# Side chains at an antibody's interface with a CRM domain protein

The target is a CRM domain-containing protein from Bacillales: MLTGPQKRFLRKEAHGLQPIFQVGKGGVNPNMVSQISDALLARELLKVSVLQNCEVPKEEVAEMLSERTGSELVQLIGRTIILYKESHKNKQIELP

The starting binder is an antibody Fv: VH: QITLKESGPTLVKPTQTLTLTCTVSGFFGDIKNVHWIRQPPGKALEWLGVIDEDDTKNYNAAFMSRLTITKDNSKNQVVLTMNNMDPVDTATYYCARSGPFTMALLYWGQGTLVTVSS VL: DIQMTQSPSSLSASVGDRVTITCKASQDIYDELAWYQQKPGKAPKLLIYDATSRLTGVPDRFSGSGYGTDFTFTISSLQPEDIATYFCQQAYSFPLTFGQGTKLEIK

Predicted structure:
């Protein structure tokens, strides 16, 4: 679990990032989990948007994504989910 | 949908040990981020402790000496044990779950009133 | 331990009124503040987390604001079903601590 300072650091690092995945009416599916996992391996920190037509509560979507990708949930603000996962292959972020 | 329900005795005598069980459902993986909270009649909520996915526990120091929280993932249960009960421990006891992103308590059980008296 | 001081302790308002409740933390908790509604004999319900984020299913007449130590909870247009006790909780550090609550009544 991320510490308070680590969460605040990652929120600053995420500022200016745009969501690169959208969760819509179909919810979270295995192909999306695979794509997000690959993106986390490449960039460690990313945003996912929960569209208004998503029938699954945004809080449950956030938990499902974090669990299924093995990532840390940095923040859920509005309908935007911020995920972090350290990548040993493409390390870019040093946590405080 | 994540749900929690408390069960156990509603009446306990002073000095006895209270054991409450929280049955959780509607989530994937091992039990995580389950808290115990109590509310004495007419008073503010008091946080007792939490158990995380890896069995890491954090207890409120005021109760730490007589409080144990354990879990059994195969039964979807979290168990609160509180030794040496006293009438001042009379309260409604809740289990609740926080999310991985906040220690706000997103999901609550209905609560169970535990009365400690002779 | 972080103390949460809530005001007012009770409040009486009419249907349609704007209601404001404040919460002050004894130290910086950034945005890690939650607001709850509790009706008599019921478990608390989370309304707002991270100071401003409304939980799914919570009506948009409920809102929160603030950062650091001073936080505000607002009901923009009071409804009859909003009769309850409202309280804040800091979600920043253990032990988690709660405000004493504000009892809201309809005139």
């Amino acid at each position: 679990m991320l510490t308070g300072p680590q969460k605040r650091f990652l929120r600053k690092e995420a500022h200016g990032l745009q969501p690169i995945f959208q969760v819509g009416k179909g919810g979270v599916n295995p192909n999306m989990v695979s794509q997000i996992s690959d993106a986390l391996l490449a960039r460690e920190l990313l945003k996912v948007s929960v569209l208004q037509n998503c029938e699954v509560p945004k809080e449950e979507v956030a938990e499902m994504l974090s669990e299924r990708t093995g990532s840390e949930l940095v923040q859920l603000i509005g309908r935007t989910i911020i995920l972090y996962k350290e990548s040993h292959k493409n390390k870019q972020i040093e946590l405080p | 949908q994540i749900t929690l329900k408390e069960s156990g005795p509603t009446l306990v005598k002073p000095t006895q040990t209270l054991t409450l069980t929280c049955t959780v459902s509607g989530f994937f993986g091992d039990i995580k981020n389950v808290h115990w909270i109590r509310q004495p009649p007419g008073k503010a909520l008091e946080w007792l402790g939490v158990i995380d996915e890896d069995d890491t526990k954090n207890y409120n120091a005021a109760f730490m000496s007589r409080l144990t929280i354990t879990k059994d993932n195969s039964k979807n249960q979290v168990v609160l044990t509180m030794n040496n009960m006293d009438p001042v421990d009379t309260a409604t006891y809740y289990c609740a779950r926080s999310g991985p992103f906040t220690m706000a308590l997103l999901y609550w059980g209905q609560g169970t009133l535990v009365t400690v008296s002779s | 331990d972080i103390q949460m001081t809530q005001s007012p302790s009770s409040l009486s308002a009419s249907v349609g009124d704007r209601v404001t409740i404040t919460c002050k933390a004894s130290q910086d908790i950034y945005d890690e503040l939650a607001w709850y509604q509790q009706k008599p004999g019921k478990a608390p319900k989370l309304l707002i987390y991270d100071a401003t984020s409304r939980l799914t299913g919570v009506p948009d007449r409920f809102s929160g604001s603030g950062y650091g130590t001073d936080f505000t909870f607002t009901i923009s247009s009071l409804q009859p079903e909003d009769i309850a006790t409202y309280f804040c909780q800091q979600a920043y550090s253990f032990p988690l601590t709660f405000g004493q609550g504000t009892k809201l009544e309809i005139k």

The site has a basic helical patch at target Lys7, Arg8 and Arg11, an acidic helix bearing Glu59, Glu63 and Glu67, and a hydrophobic strand surface at Leu73, Leu76 and Ile77. Antibody residues are marked heavy or light, and all others belong to the target. Numbering runs sequentially along each chain. All structures and binding effects here come from prediction rather than measurement.

Each mutant is made from, and compared with, the parent sequence, meaning the best design up to that point.

## The strand and the acidic helix

What does glutamine in place of light Ser53 do?

It is expected to help. Serine in CDR-L2 only grazes target Leu76, Ile77 and Gly78. The longer glutamine rests against Ile77 and hydrogen-bonds to the Gly78 backbone, so its reach probably matters. The mutation is kept.

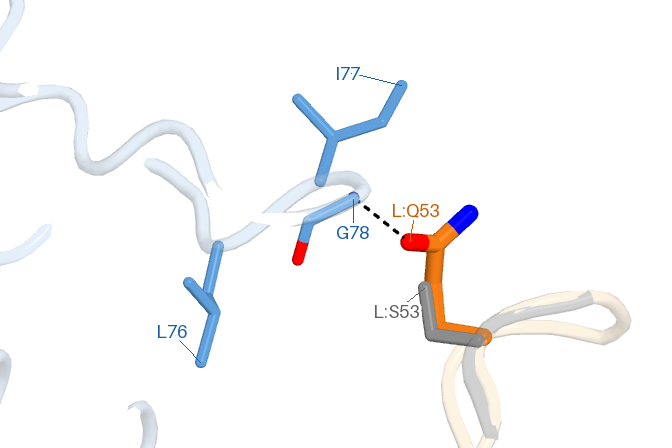
Glutamine (new, orange) in place of light Ser53 (old, gray), with target Leu76, Ile77 and Gly78 in blue. Here and below, any dashes link polar atoms that lie close in one sampled model; the description keeps to bonds found in a majority of the models.

What about lysine in place of heavy Phe27?

The mutant ranks about level with the parent sequence, which stays. Neither side chain at this CDR-H1 position makes lasting contact with the target.

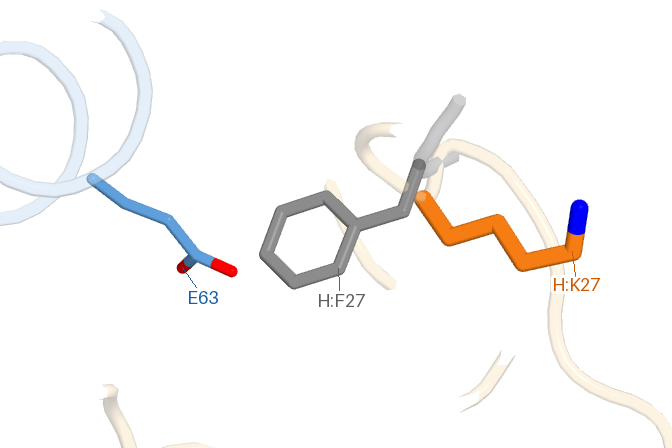
Lysine in place of heavy Phe27, with target Glu63.

How does leucine in place of heavy Pro100 fare?

It scores far above the parent sequence and replaces it. Proline in CDR-H3 lies against target Glu63 and Leu73; leucine lies against Glu63 and Glu67 and adds a backbone hydrogen bond to Glu63. Removing the proline ring frees a backbone NH and relaxes the loop, which may contribute to the gain.

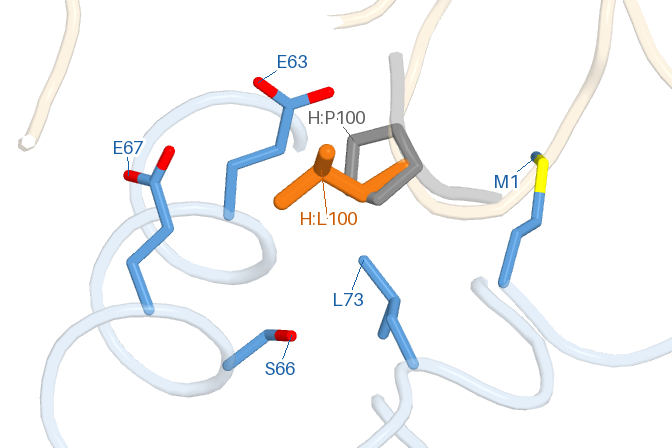
Leucine in place of heavy Pro100, with target Glu63, Glu67 and Leu73.

## Around target Arg8

What happens with glycine in place of light Tyr30?

This is a far poorer predicted binder. The CDR-L1 tyrosine leans on target Arg8, a natural partner for an aromatic ring. Glycine loses that contact and may also loosen the loop.

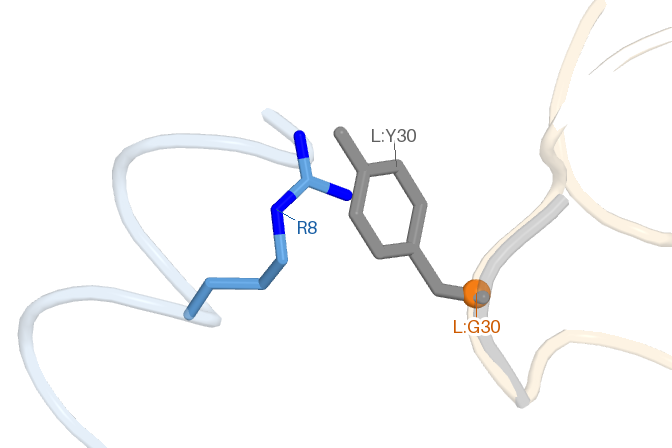
Glycine in place of light Tyr30, with target Arg8.

And tryptophan in place of light Tyr92?

It ranks worse. Tyrosine in CDR-L3 only brushes target Arg8, whereas tryptophan settles against Gly4, and light Glu32 loses its salt bridge to Arg8. The new packing apparently fails to make up for the lost charge pair.

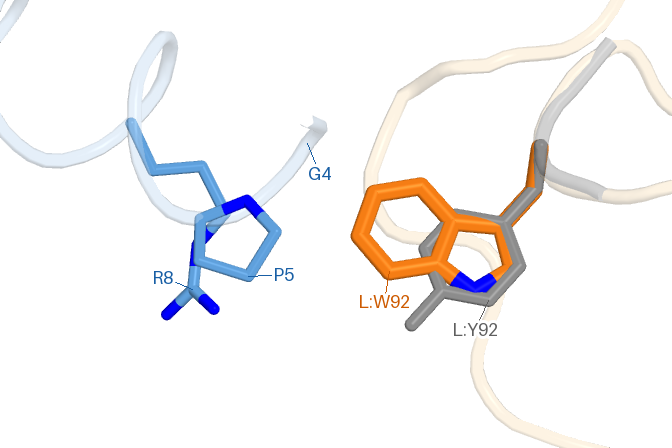
Tryptophan in place of light Tyr92, with target Gly4, Pro5 and Arg8.

## Along the hydrophobic strand

What is the effect of tryptophan in place of heavy Phe101?

The mutant is more likely to bind, by the model, and becomes the parent sequence. Tryptophan retains phenylalanine's contacts with target Leu73 and Leu76, extends to Glu59 and Glu63, and adds a backbone hydrogen bond to Lys7. This wider CDR-H3 footprint seems to outweigh the loss of light Tyr49's packing and hydrogen bond with Glu59.

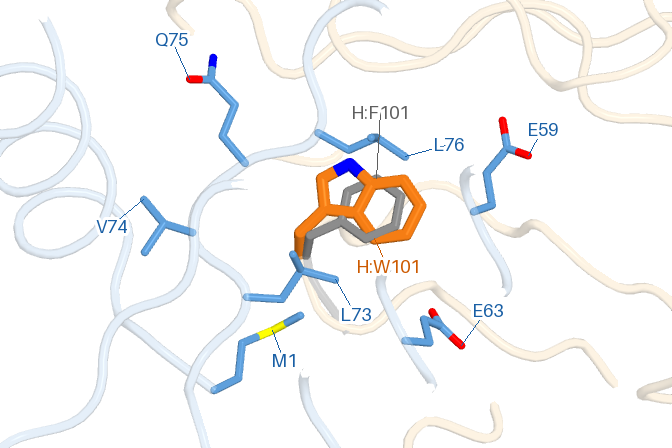
Tryptophan in place of heavy Phe101, with target Glu59, Glu63, Leu73 and Leu76.

How does methionine in place of light Gln53 compare?

It scores below the parent sequence. Methionine still meets target Ile77 but lacks glutamine's hydrogen bond to the Gly78 backbone, suggesting that the amide counts as well as the length.

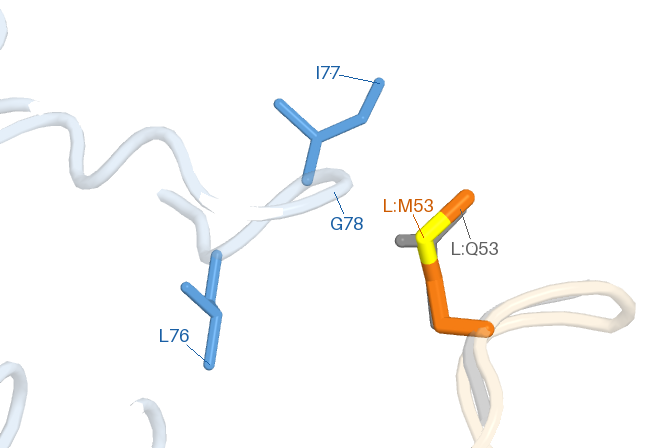
Methionine in place of light Gln53, with target Leu76, Ile77 and Gly78.

What follows from leucine in place of light Asp50?

It is expected to hurt greatly. The CDR-L2 aspartate only skims target Arg11 and Leu76, while leucine contacts Gln75. Light Tyr49 regains its Glu59 contacts, and light Glu32 loses its salt bridge to Lys7. Removing negative charge near the basic patch may be the cost, though the contacts alone do not explain so large a drop.

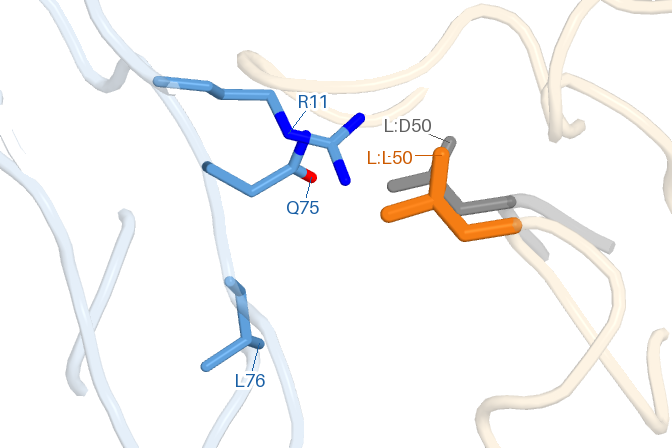
Leucine in place of light Asp50, with target Arg11, Gln75 and Leu76.

## The two charged patches

What does glutamate in place of light Tyr92 do?

It gives a better predicted binder and is carried forward. Tyrosine's glancing contact with target Arg8 becomes a salt bridge. Light Glu32 again loses its own bridge to Arg8, but this time the arginine has a replacement partner, which plausibly explains the contrast with tryptophan.

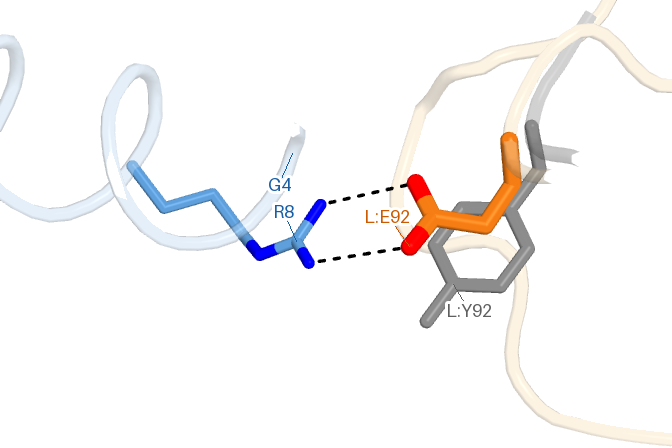
Glutamate in place of light Tyr92, with target Gly4 and Arg8.

How does lysine in place of light Tyr30 fare?

It ranks worse. Like tyrosine, lysine lies along target Arg8, but it brings a positive charge close to another, and the two probably repel.

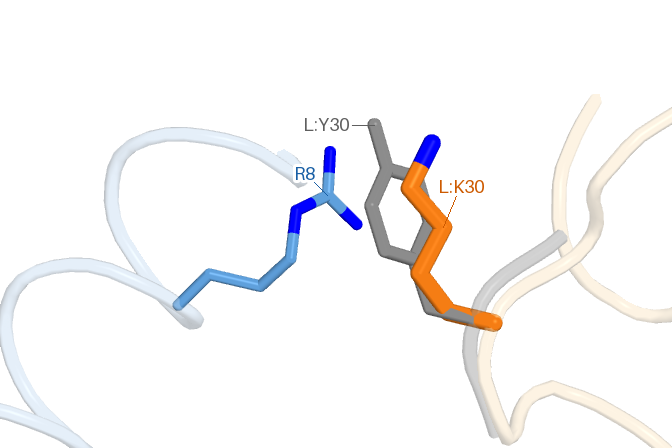
Lysine in place of light Tyr30, with target Arg8.

What about glutamate in place of heavy Lys32?

This mutant is less likely to bind, by the model. The CDR-H1 lysine forms a salt bridge with target Glu67. Reversing its charge puts two acids together, presumably turning attraction into repulsion.

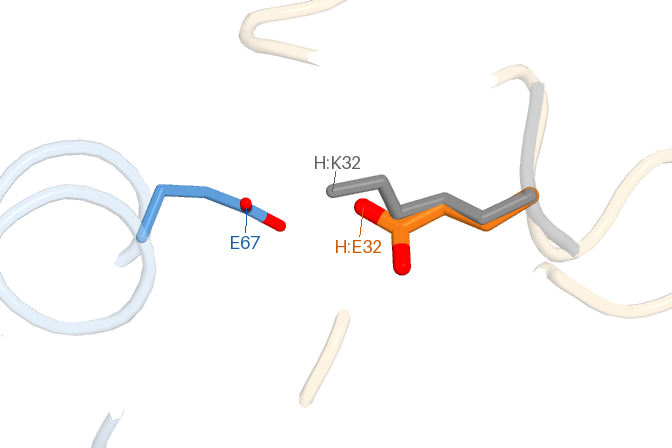
Glutamate in place of heavy Lys32, with target Glu67.

## CDR-H3 and the surrounding loops

What happens with tyrosine in place of heavy Leu100?

It scores about the same, so leucine stays. In the current parent sequence, leucine contacts target Glu63, Glu67 and Leu73. Tyrosine keeps the backbone bond to Glu63, sits against Glu63, Ser66 and Leu73, and hydrogen-bonds to Glu67. Heavy Phe28 gains contact with Glu60 and Glu63, but target Glu67 loses its bridge to heavy Arg97 and has the like-charged heavy Glu53 nearby. The gains and losses may cancel.

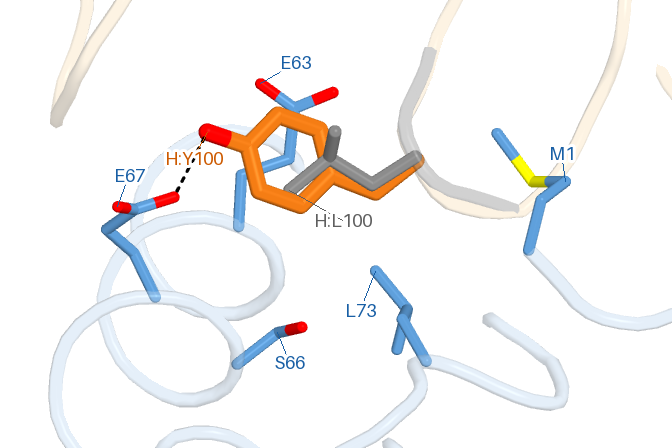
Tyrosine in place of heavy Leu100, with target Glu63, Ser66, Glu67 and Leu73.

And histidine in place of heavy Leu100?

It ranks far worse. The backbone bond and the contact with target Leu73 survive, but leucine's packing against Glu63 and Glu67 is gone, and heavy Trp101 also parts from Glu63. The backbone bond appears insufficient without a side chain that fits the helix.

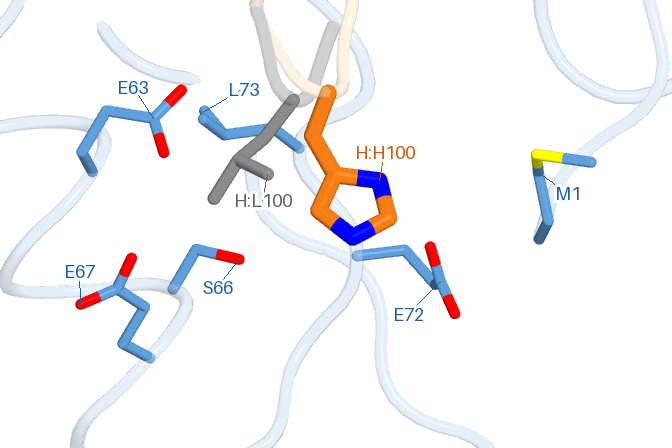
Histidine in place of heavy Leu100, with target Glu63, Glu67 and Leu73.

What comes of tyrosine in place of light Thr56?

Predicted binding is essentially unchanged, and threonine is retained. Both CDR-L2 residues touch target Pro57 and make a backbone hydrogen bond to Glu59. Threonine's side-chain hydrogen bonds to Lys58 and Glu59 disappear, perhaps offset by a new one from light Tyr49 to Lys58.

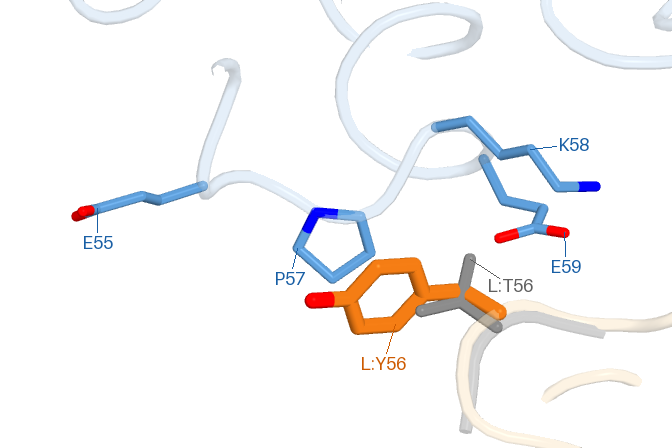
Tyrosine in place of light Thr56, with target Pro57, Lys58 and Glu59.

How does glutamine in place of light Glu32 compare?

It ranks alongside the parent sequence and is not adopted. The CDR-L1 glutamate's salt bridge to target Lys7 gives way to a faint contact with Arg11, suggesting that this bridge contributes little on its own.

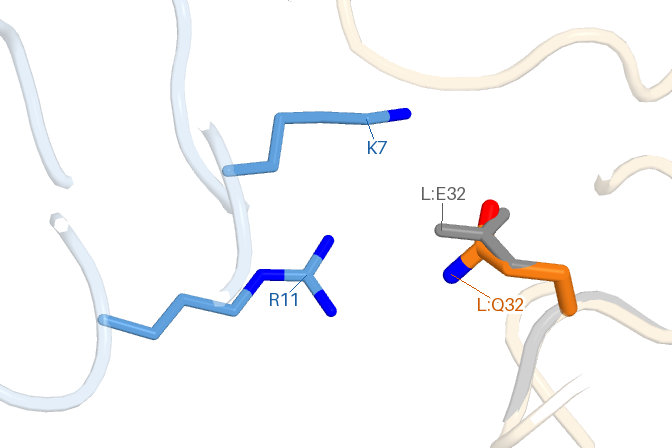
Glutamine in place of light Glu32, with target Lys7 and Arg11.

What does arginine in place of heavy Leu100 do?

It scores far below the parent sequence. Arginine keeps the backbone bond and the contacts with target Glu63 and Leu73, hydrogen-bonds to Ser66, and forms a salt bridge with Glu67 as heavy Arg97 loses its own. Tyrosine displaces that same bridge without penalty, so the contacts do not readily explain the drop. Confining a charged group where leucine fits may be costly.

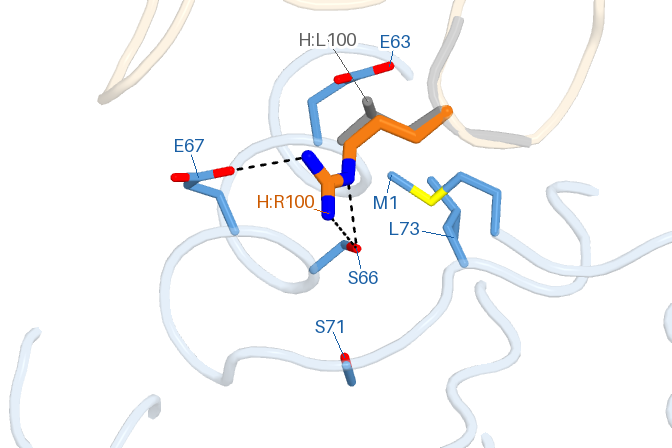
Arginine in place of heavy Leu100, with target Glu63, Ser66, Glu67 and Leu73.

What is the effect of proline in place of heavy Lys32?

It is expected to hurt. Lysine's salt bridge to target Glu67 vanishes, and proline finds no stable contact. Heavy Phe28 and heavy Arg97 also lose hold of Glu67, so the disturbance seems to spread beyond the missing charge.

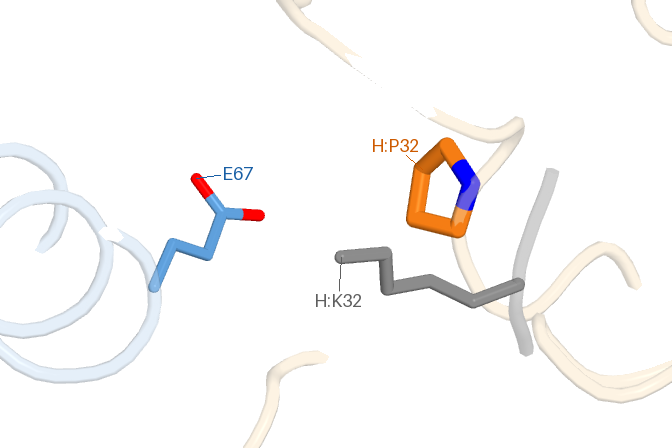
Proline in place of heavy Lys32, with target Glu67.

## The interface as a whole

The best design of the series has leucine in place of heavy Pro100, tryptophan in place of heavy Phe101, glutamine in place of light Ser53 and glutamate in place of light Tyr92. It ranks far better than the start, and its interface is predicted with confidence.

Its sequence is: VH: QITLKESGPTLVKPTQTLTLTCTVSGFFGDIKNVHWIRQPPGKALEWLGVIDEDDTKNYNAAFMSRLTITKDNSKNQVVLTMNNMDPVDTATYYCARSGLWTMALLYWGQGTLVTVSS VL: DIQMTQSPSSLSASVGDRVTITCKASQDIYDELAWYQQKPGKAPKLLIYDATQRLTGVPDRFSGSGYGTDFTFTISSLQPEDIATYFCQQAESFPLTFGQGTKLEIK

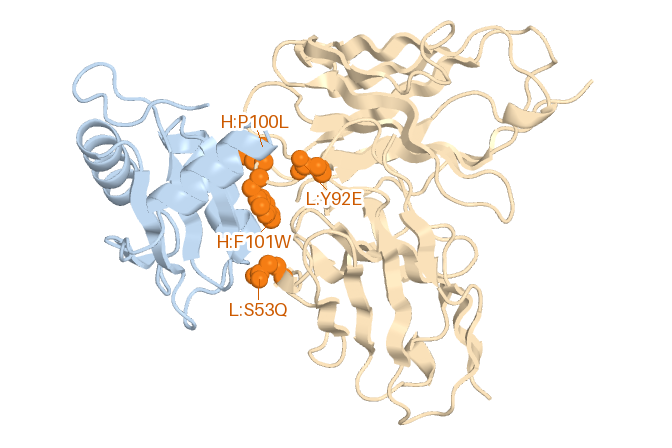
The final complex, with the target in pale blue, the binder in pale orange and side chains that differ from the start as orange spheres.

Between the target's acidic helix and strand, the predictions favor bulky, uncharged side chains: heavy Leu100 against Glu63, Glu67 and Leu73, and heavy Trp101 spanning Glu59, Glu63, Leu73 and Leu76. Farther along, they favor a long hydrogen-bond donor, light Gln53, that reaches the Gly78 backbone.

They also favor complementary charges. Heavy Lys32 and heavy Arg97 face the acidic helix, while light Glu92 and light Asp31 pair with target Arg8 and Arg11, although heavy Arg97 and light Asp31 are not themselves varied. Light Tyr30 supplies an aromatic face for Arg8, and light Asp50 is worth keeping despite its sparse contacts.

The model tolerates tyrosine at heavy 100 or light 56, lysine at heavy 27 and glutamine at light 32. It disfavors proline, histidine or arginine at heavy 100, glutamate or proline at heavy 32, glycine or lysine at light 30, leucine at light 50, methionine at light 53 and tryptophan at light 92.